Fitting a minibinder to a carboxymuconolactone decarboxylase-like protein

How can a small protein cover a surface that mixes oily and charged groups? The target, a bacterial carboxymuconolactone decarboxylase-like domain-containing protein, presents a mostly helical site where methionines and aromatic rings lie beside acids and lysines. Burying the former pays, while stripping water from the latter has a cost.

Target sequence: MSSRINMATTDAAAYKAMMGLEGYLQTISLNHIQKELIKIRASQINGCAFCLDMHTKDAVKYGETPQRIYLLNAWREALELFTEEEQVLLAMTEEITLINQKGLTEETYQKAKTFFDDQQIAQIIMAIVTINAWNRIAISTHLPIMK

Starting binder, 94 residues: MSIYDELREALRKIPDEAIRENLLFLLDFVEARAEEGDPERVEEVLRAYADYIEAVESGDPERIKRAAKRALRLAFSFLVSDSMAEMAASQLVQ

Predicted structure:
């Protein structure tokens, strides 16, 4: 894969803006596992190897099991492994990542309201937006896997 | 003058723009969290800043790279996850 620009050194202001979003995500009310499930699922859909490598390792550090990671892309066939709250997060992640299909459907939005308040829904949307932005940056710049 | 102000003055003279701008940006977060934070952690990051400044003055490219990477990793960990801090340090120090 060819070498491309390094976002961090090419546009420091853009990179600082992205790190500002990461700082915001440290403050939201979602726990670590919820955040990593969102990040892994979005990264699977977008095919971002850098982000998958980072976030599957982070998920394991936070106590995630390899079985749940291996089956995450097929979670609709493995519902017993994921709580109803997690299933809603995954559905939101899929629909917002694949935004040009149907967007966030009314069915998913209403189900989210049964588990999350309005601020948490905003935070979930922002978490999904942020990982999608990183996926796009990493893929577009050919960001190499660390190690 | 505070240690933070001394570090800011020294950092403004650093030639690498991306590293300079990020370390200045991050120092505000380090200072803000110093009152609530682990004093050993705060001392470690401030020493890493000083070590980087000294490394730049030495002109030794390998010393500069090592010191930059450590300072950035420690400073970013005040703002983002450890994994994101490691990524940022690796990207900023080529």

All structures here are computed, and every gain or loss of binding is judged by calculation rather than measured. Each variant is made from, and compared with, the best design so far, called the parent. Its swaps carry forward only if it replaces that parent.

Binder Val80, in a loop, rests against target Glu22, and binder Glu86, in helix 5, against target Met146. What does V80H/E86M do to binding?

Prediction: It greatly impairs binding. No reliable bound structure emerges, so neither swap can be singled out.

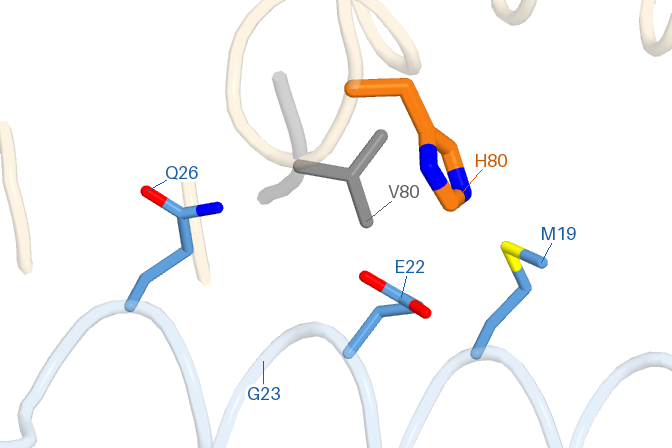
V80H near target Met19, Glu22, Gly23 and Gln26, with the old side chain gray, the new one orange and target residues blue. In every panel, a dashed line is a polar contact in that particular model; the text follows the consensus of the predictions, so the two can differ.

Binder Ala18, Val80 and Leu92 touch target Thr9, Glu22 and Ala8 respectively, and binder Gln94 hydrogen-bonds to that threonine. Gain, loss or no change from A18V/V80N/L92I/Q94H?

Prediction: A large loss. The binder's placement becomes uncertain. Replacing Val80 is a suspect shared with the previous variant.

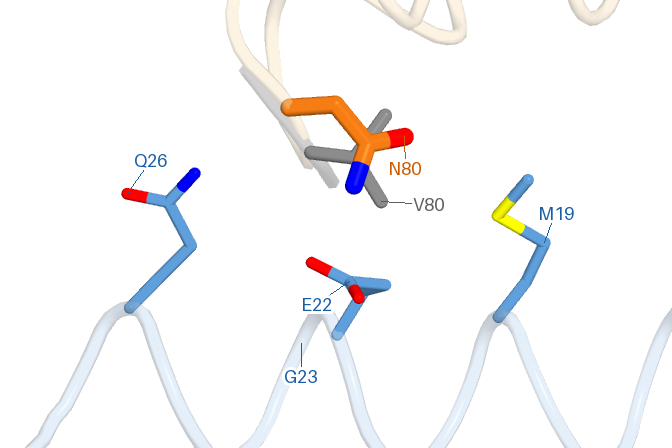
V80N beside target Met19, Glu22, Gly23 and Gln26.

Binder Asn22, in helix 2, grazes target Lys16, while binder Phe25 lies against it and binder Met84, in helix 5, sits among target Met19, Glu22, Met54 and Trp134. If N22Q/M84F were made, would binding suffer?

Prediction: No, it would improve, and this becomes the parent. Gln22 lies against the lysine and Phe84 keeps the methionine's four neighbors, while binder Phe25 and Phe29 gain contacts. A rigid ring may fill the pocket better, though either swap could be responsible.

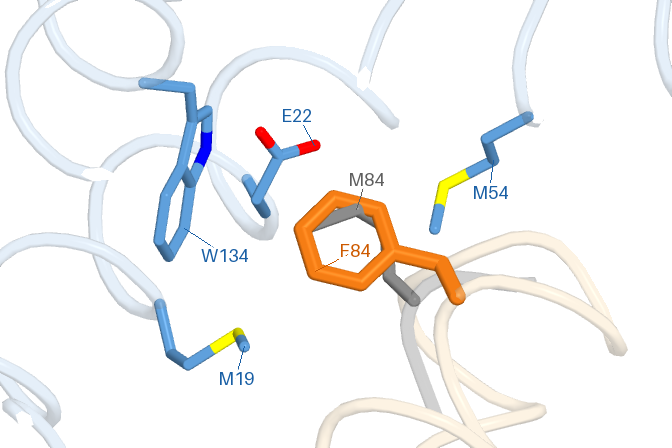
M84F among target Met19, Glu22, Met54 and Trp134.

Binder Gln22 and Val80 touch target Lys16 and Glu22 respectively. In helix 5, binder Ser83 hydrogen-bonds to target Asp58 and Lys61, and binder Gln91 meets target Leu143 and has a backbone hydrogen bond with target Asn6. Would Q22Y/V80H/S83F/Q91R be a step backward?

Prediction: Yes, binding worsens sharply. No dependable complex forms. Phenylalanine cannot make serine's side-chain hydrogen bonds, one of several possible causes.

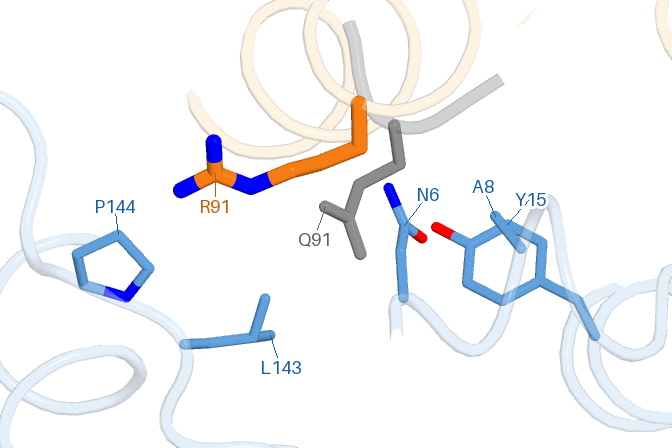
Q91R with target Asn6, Ala8, Tyr15, Leu143 and Pro144.

In helix 2, binder Glu21 forms a salt bridge with target Lys16, which binder Gln22 also touches. How does E21I/Q22W affect binding?

Prediction: It weakens binding severely. Trp22 reaches target Tyr15 and Lys16, but the salt bridge disappears, and binder Phe25 and Phe29 lose contacts along target Met19, Gly20 and Gly23. The bulky indole may displace helix 2.

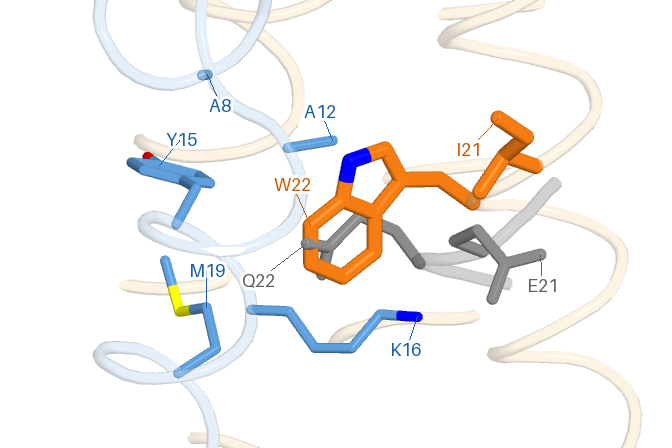
E21I/Q22W with target Ala8, Ala12, Tyr15, Lys16 and Met19.

Binder Leu79, in helix 4, covers target Gly23. Gain, loss or no change from L79M?

Prediction: Essentially no change, so the parent stays. Met79 also reaches target Met19 and Glu22, but binder Phe78 loses its backbone hydrogen bond with target Gln26. The effects may cancel.

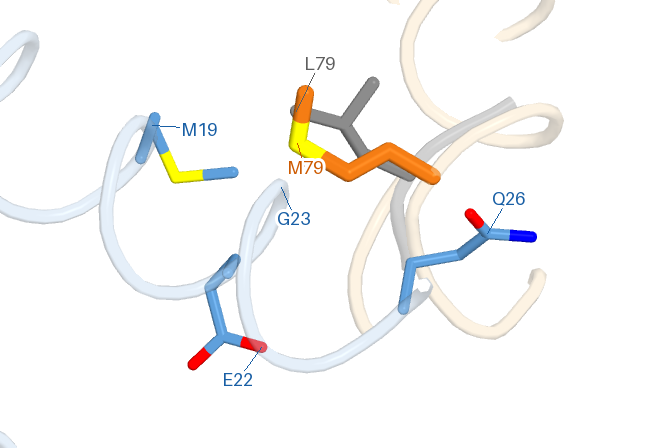
L79M with target Met19, Glu22, Gly23 and Gln26.

Binder Met87, in helix 5, lies against target Phe50, Met54 and Met146. If M87S were made, would binding suffer?

Prediction: No, it would actually improve, giving a new parent. Ser87 keeps only target Met146, while binder Leu79 gains target Met19. The contacts do not readily explain this result; perhaps the smaller residue lets the binder settle differently.

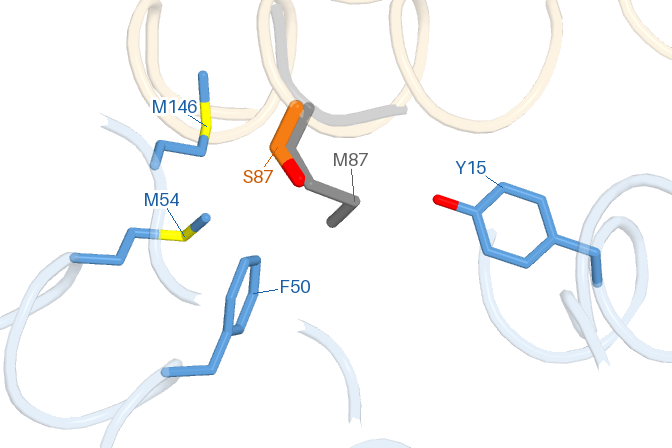
M87S with target Tyr15, Phe50, Met54 and Met146.

Binder Gln22 now skims target Tyr15, Lys16 and Met19, and binder Phe25 covers the latter two. Binder Phe84 occupies its pocket, and binder Gln91 meets target Asn6 and Leu143. Would Q22A/F25L/F84G/Q91H be a step backward?

Prediction: Yes, a long one. The binder finds no convincing position. Emptying the pocket with glycine, which also destabilizes helices, plausibly contributes.

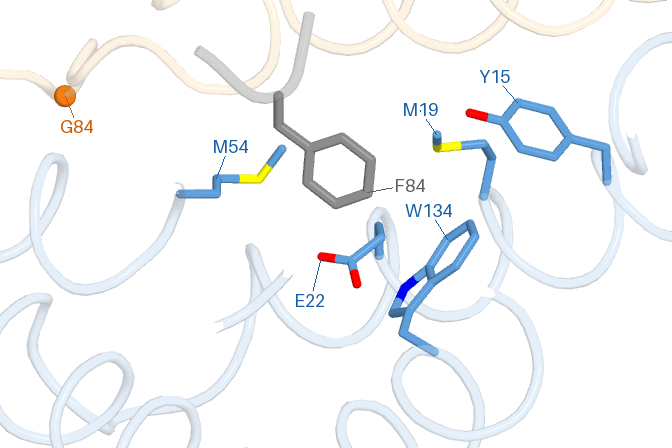
F84G, with the variant laid onto the parent's pose, among target Tyr15, Met19, Glu22, Met54 and Trp134.

Binder Ala18, in helix 2, brushes target Ala8, Thr9 and Ala12, and binder Phe76, in helix 4, touches target Met19. The binder's loop residue Ser81 hydrogen-bonds to target Asp58, while its Glu86 has no lasting partner. What does A18P/F76L/S81A/E86K do to binding?

Prediction: It badly impairs binding. With no trustworthy complex to inspect, a proline-strained helix and the missing serine hydroxyl are only candidate causes.

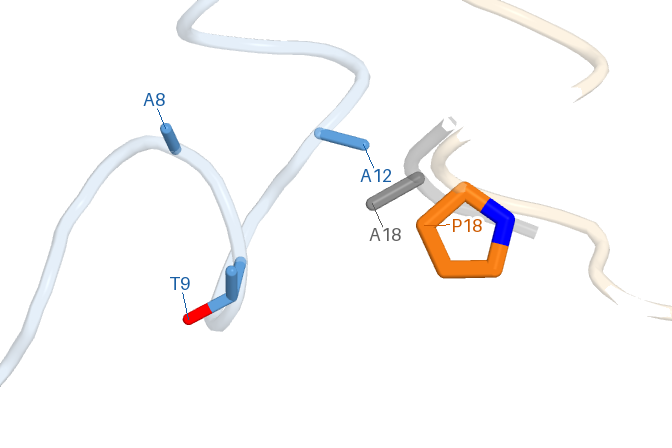
A18P near target Ala8, Thr9 and Ala12.

Binder Ala88, in helix 5, sits against target Tyr15. Gain, loss or no change from A88W?

Prediction: A large loss. This swap alone leaves the binding arrangement unresolved, suggesting that an indole cannot fit where a methyl group did.

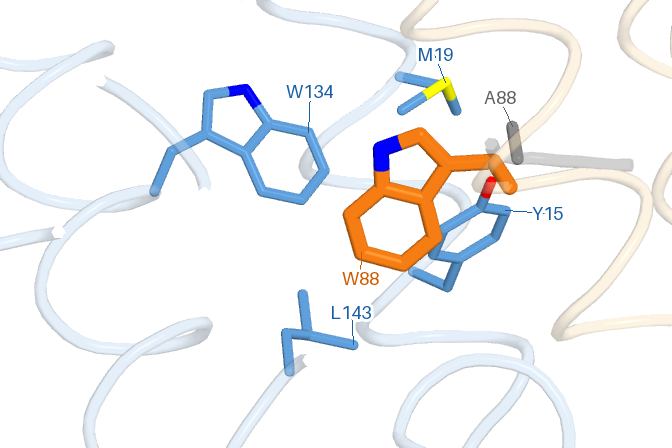
A88W with target Tyr15, Met19, Trp134 and Leu143.

Binder Phe78 has a backbone hydrogen bond with target Gln26, and binder Ser83 bonds to target Asp58 and Lys61. Binder Ser87 touches target Met146, and the binder's terminal Gln94 grazes target Asn6. If F78H/S83G/S87T/Q94K were made, would binding suffer?

Prediction: Yes, severely. Thr87 reaches target Phe50, but the other three new residues hold no steady contact. The lost hydrogen bonds probably matter.

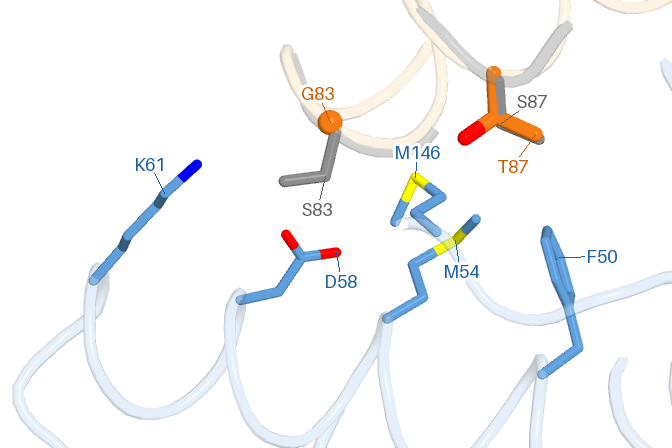
S83G/S87T with target Phe50, Met54, Asp58, Lys61 and Met146.

Binder Gln22 skims target Tyr15, Lys16 and Met19, and binder Arg33, also in helix 2, hydrogen-bonds to target Gln26. Binder Leu79 covers target Met19 and Gly23, and binder Ser87 touches target Met146. Would Q22M/R33V/L79M/S87F be a step backward?

Prediction: No, a step forward, and the new parent. Met22 presses on the residues glutamine only skimmed, Met79 adds target Glu22, and Phe87 meets target Phe50, Met54 and Leu143. Broader nonpolar packing may outweigh the hydrogen bond that Val33 gives up, but no single swap can take the credit.

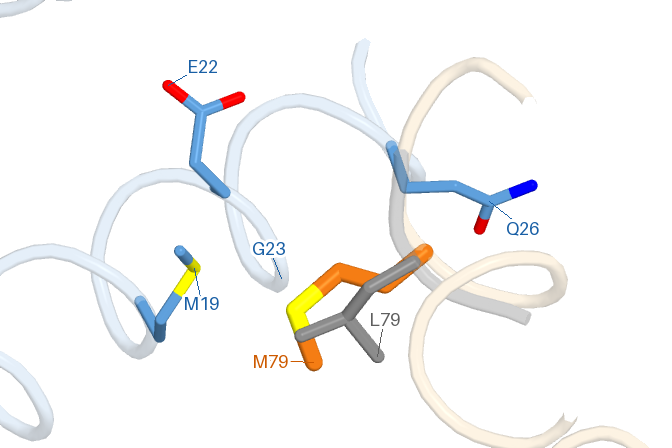
L79M beside target Met19, Glu22, Gly23 and Gln26.

Binder Val80 still rests on target Glu22. What does V80T do to binding?

Prediction: It impairs binding. Thr80 hydrogen-bonds to the glutamate, but binder Phe84 loses touch with it, as binder Met22 does with target Met19. The new bond may not repay the cost of shedding water.

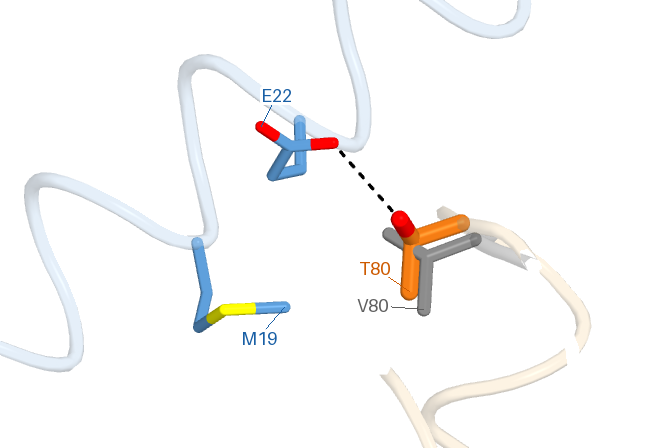
V80T with target Met19 and Glu22.

Binder Met79 spans target Met19, Glu22 and Gly23. Gain, loss or no change from M79Y?

Prediction: A large loss. Tyr79 gains a backbone hydrogen bond with target Gln26 but leaves the glutamate, and binder Met22, Phe25 and Phe29 all lose some packing. The stiff ring may push helix 2 away.

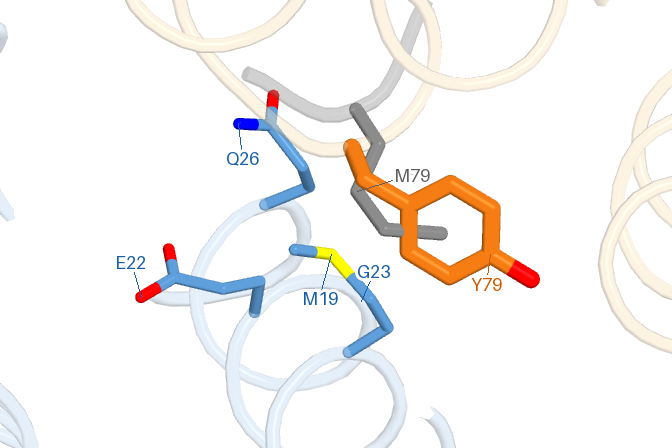
M79Y with target Met19, Glu22, Gly23 and Gln26.

Binder Glu21 now only brushes target Lys16, and binder Leu92, in helix 5, covers target Ala8. If E21D/L92R were made, would binding suffer?

Prediction: Yes, greatly. Asp21 loses contact, and Arg92 hydrogen-bonds to the alanine's backbone. Binder Met22 and Phe84 both leave target Met19, suggesting that central packing is disturbed.

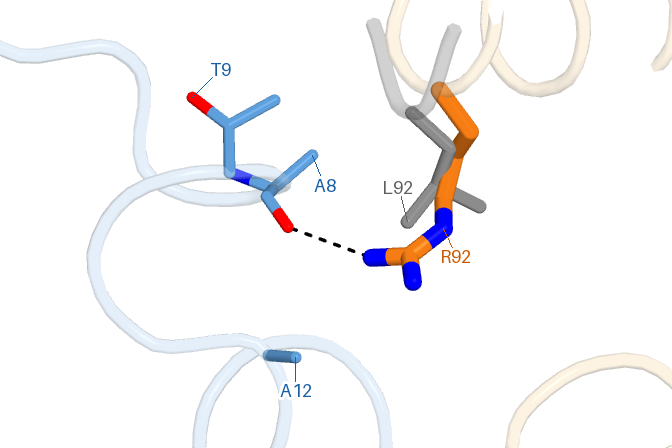
L92R near target Ala8, Thr9 and Ala12.

Binder Glu21 grazes target Lys16, while binder Met22 lies across target Tyr15, Lys16 and Met19. Would E21R/M22F be a step backward?

Prediction: Yes, binding worsens. Arg21 touches target Ala12, Ala13 and Lys16, and Phe22 adds target Ala12, so lost contacts are not the explanation. Repulsion between arginine and lysine could be.

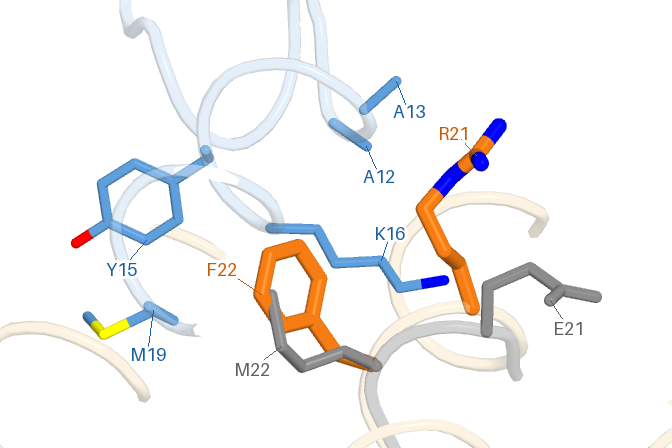
E21R/M22F with target Ala12, Ala13, Tyr15, Lys16 and Met19.

Binder Phe29, in helix 2, covers target Gly23 and Gln26, with binder Glu21 still at the edge of target Lys16. How does E21W/F29I affect binding?

Prediction: It sharply weakens binding. Trp21 hardly reaches the lysine, Ile29 loses contact, and binder Met79 leaves target Gly23. A broad ring probably covers the flat glycine surface better than a branched chain.

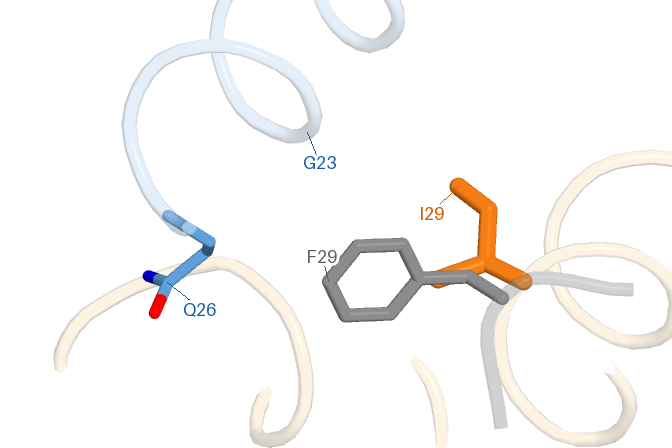
F29I with target Gly23 and Gln26.

Binder Val80 leans on target Glu22 from the loop. Gain, loss or no change from P61A/V80A, given that binder Pro61, in helix 4, has no steady target contact?

Prediction: A loss. Ala61 remains unengaged, and Ala80 leaves the glutamate and merely brushes target Gln26. Alanine is probably too short here, although removing the proline could also affect the fold.

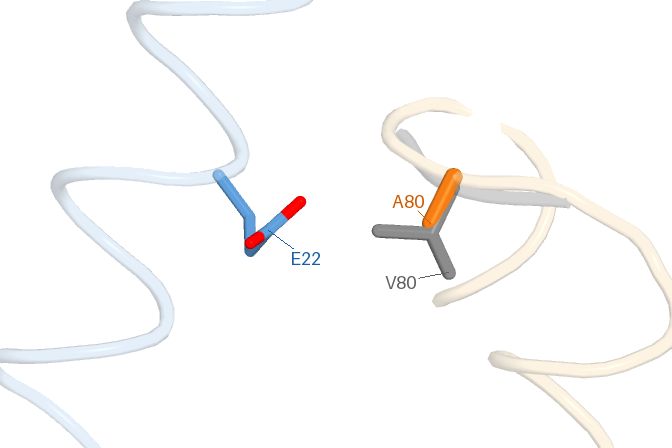
V80A beside target Glu22.

The best design overall carries N22M/R33V/L79M/M84F/M87F and is predicted to bind far better than the start.

Final sequence: MSIYDELREALRKIPDEAIREMLLFLLDFVEAVAEEGDPERVEEVLRAYADYIEAVESGDPERIKRAAKRALRLAFSFMVSDSFAEFAASQLVQ

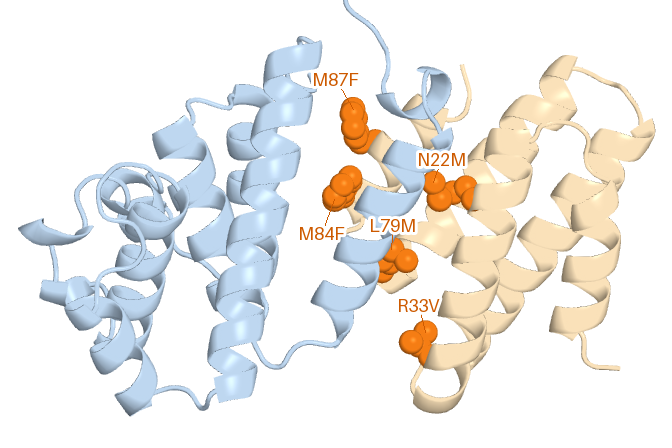
The whole final complex, with the target pale blue, the binder pale orange and side chains that differ from the start as orange spheres.

The predictions favor a nonpolar cover over the target helix from Tyr15 to Gln26, supplied by binder Met22, Phe25, Phe29, Phe76 and Met79, with leucine about as good at 79 when compared directly. Binder Phe84 fills the pocket beside target Met54 and Trp134. Binder Phe87 reaches target Phe50, although serine's advantage over methionine shows that bulk is not required there.

Around this core, the predictions favor valine at binder position 80, over both threonine and the other replacements tried in combination, and a small residue at 88. The best design also retains hydrogen bonds from its Ser81 and Ser83 to target Asp58, and from Ser83 to target Lys61, with binder Gln91 and Leu92 against target Asn6 and Ala8. The clearest predicted liabilities in the binder are Tyr79, Thr80 and Trp88. Combined swaps argue less firmly against aromatic rings at 22, a positive charge at 21 or 92, and removing the interface phenylalanines or the serines at 81 and 83.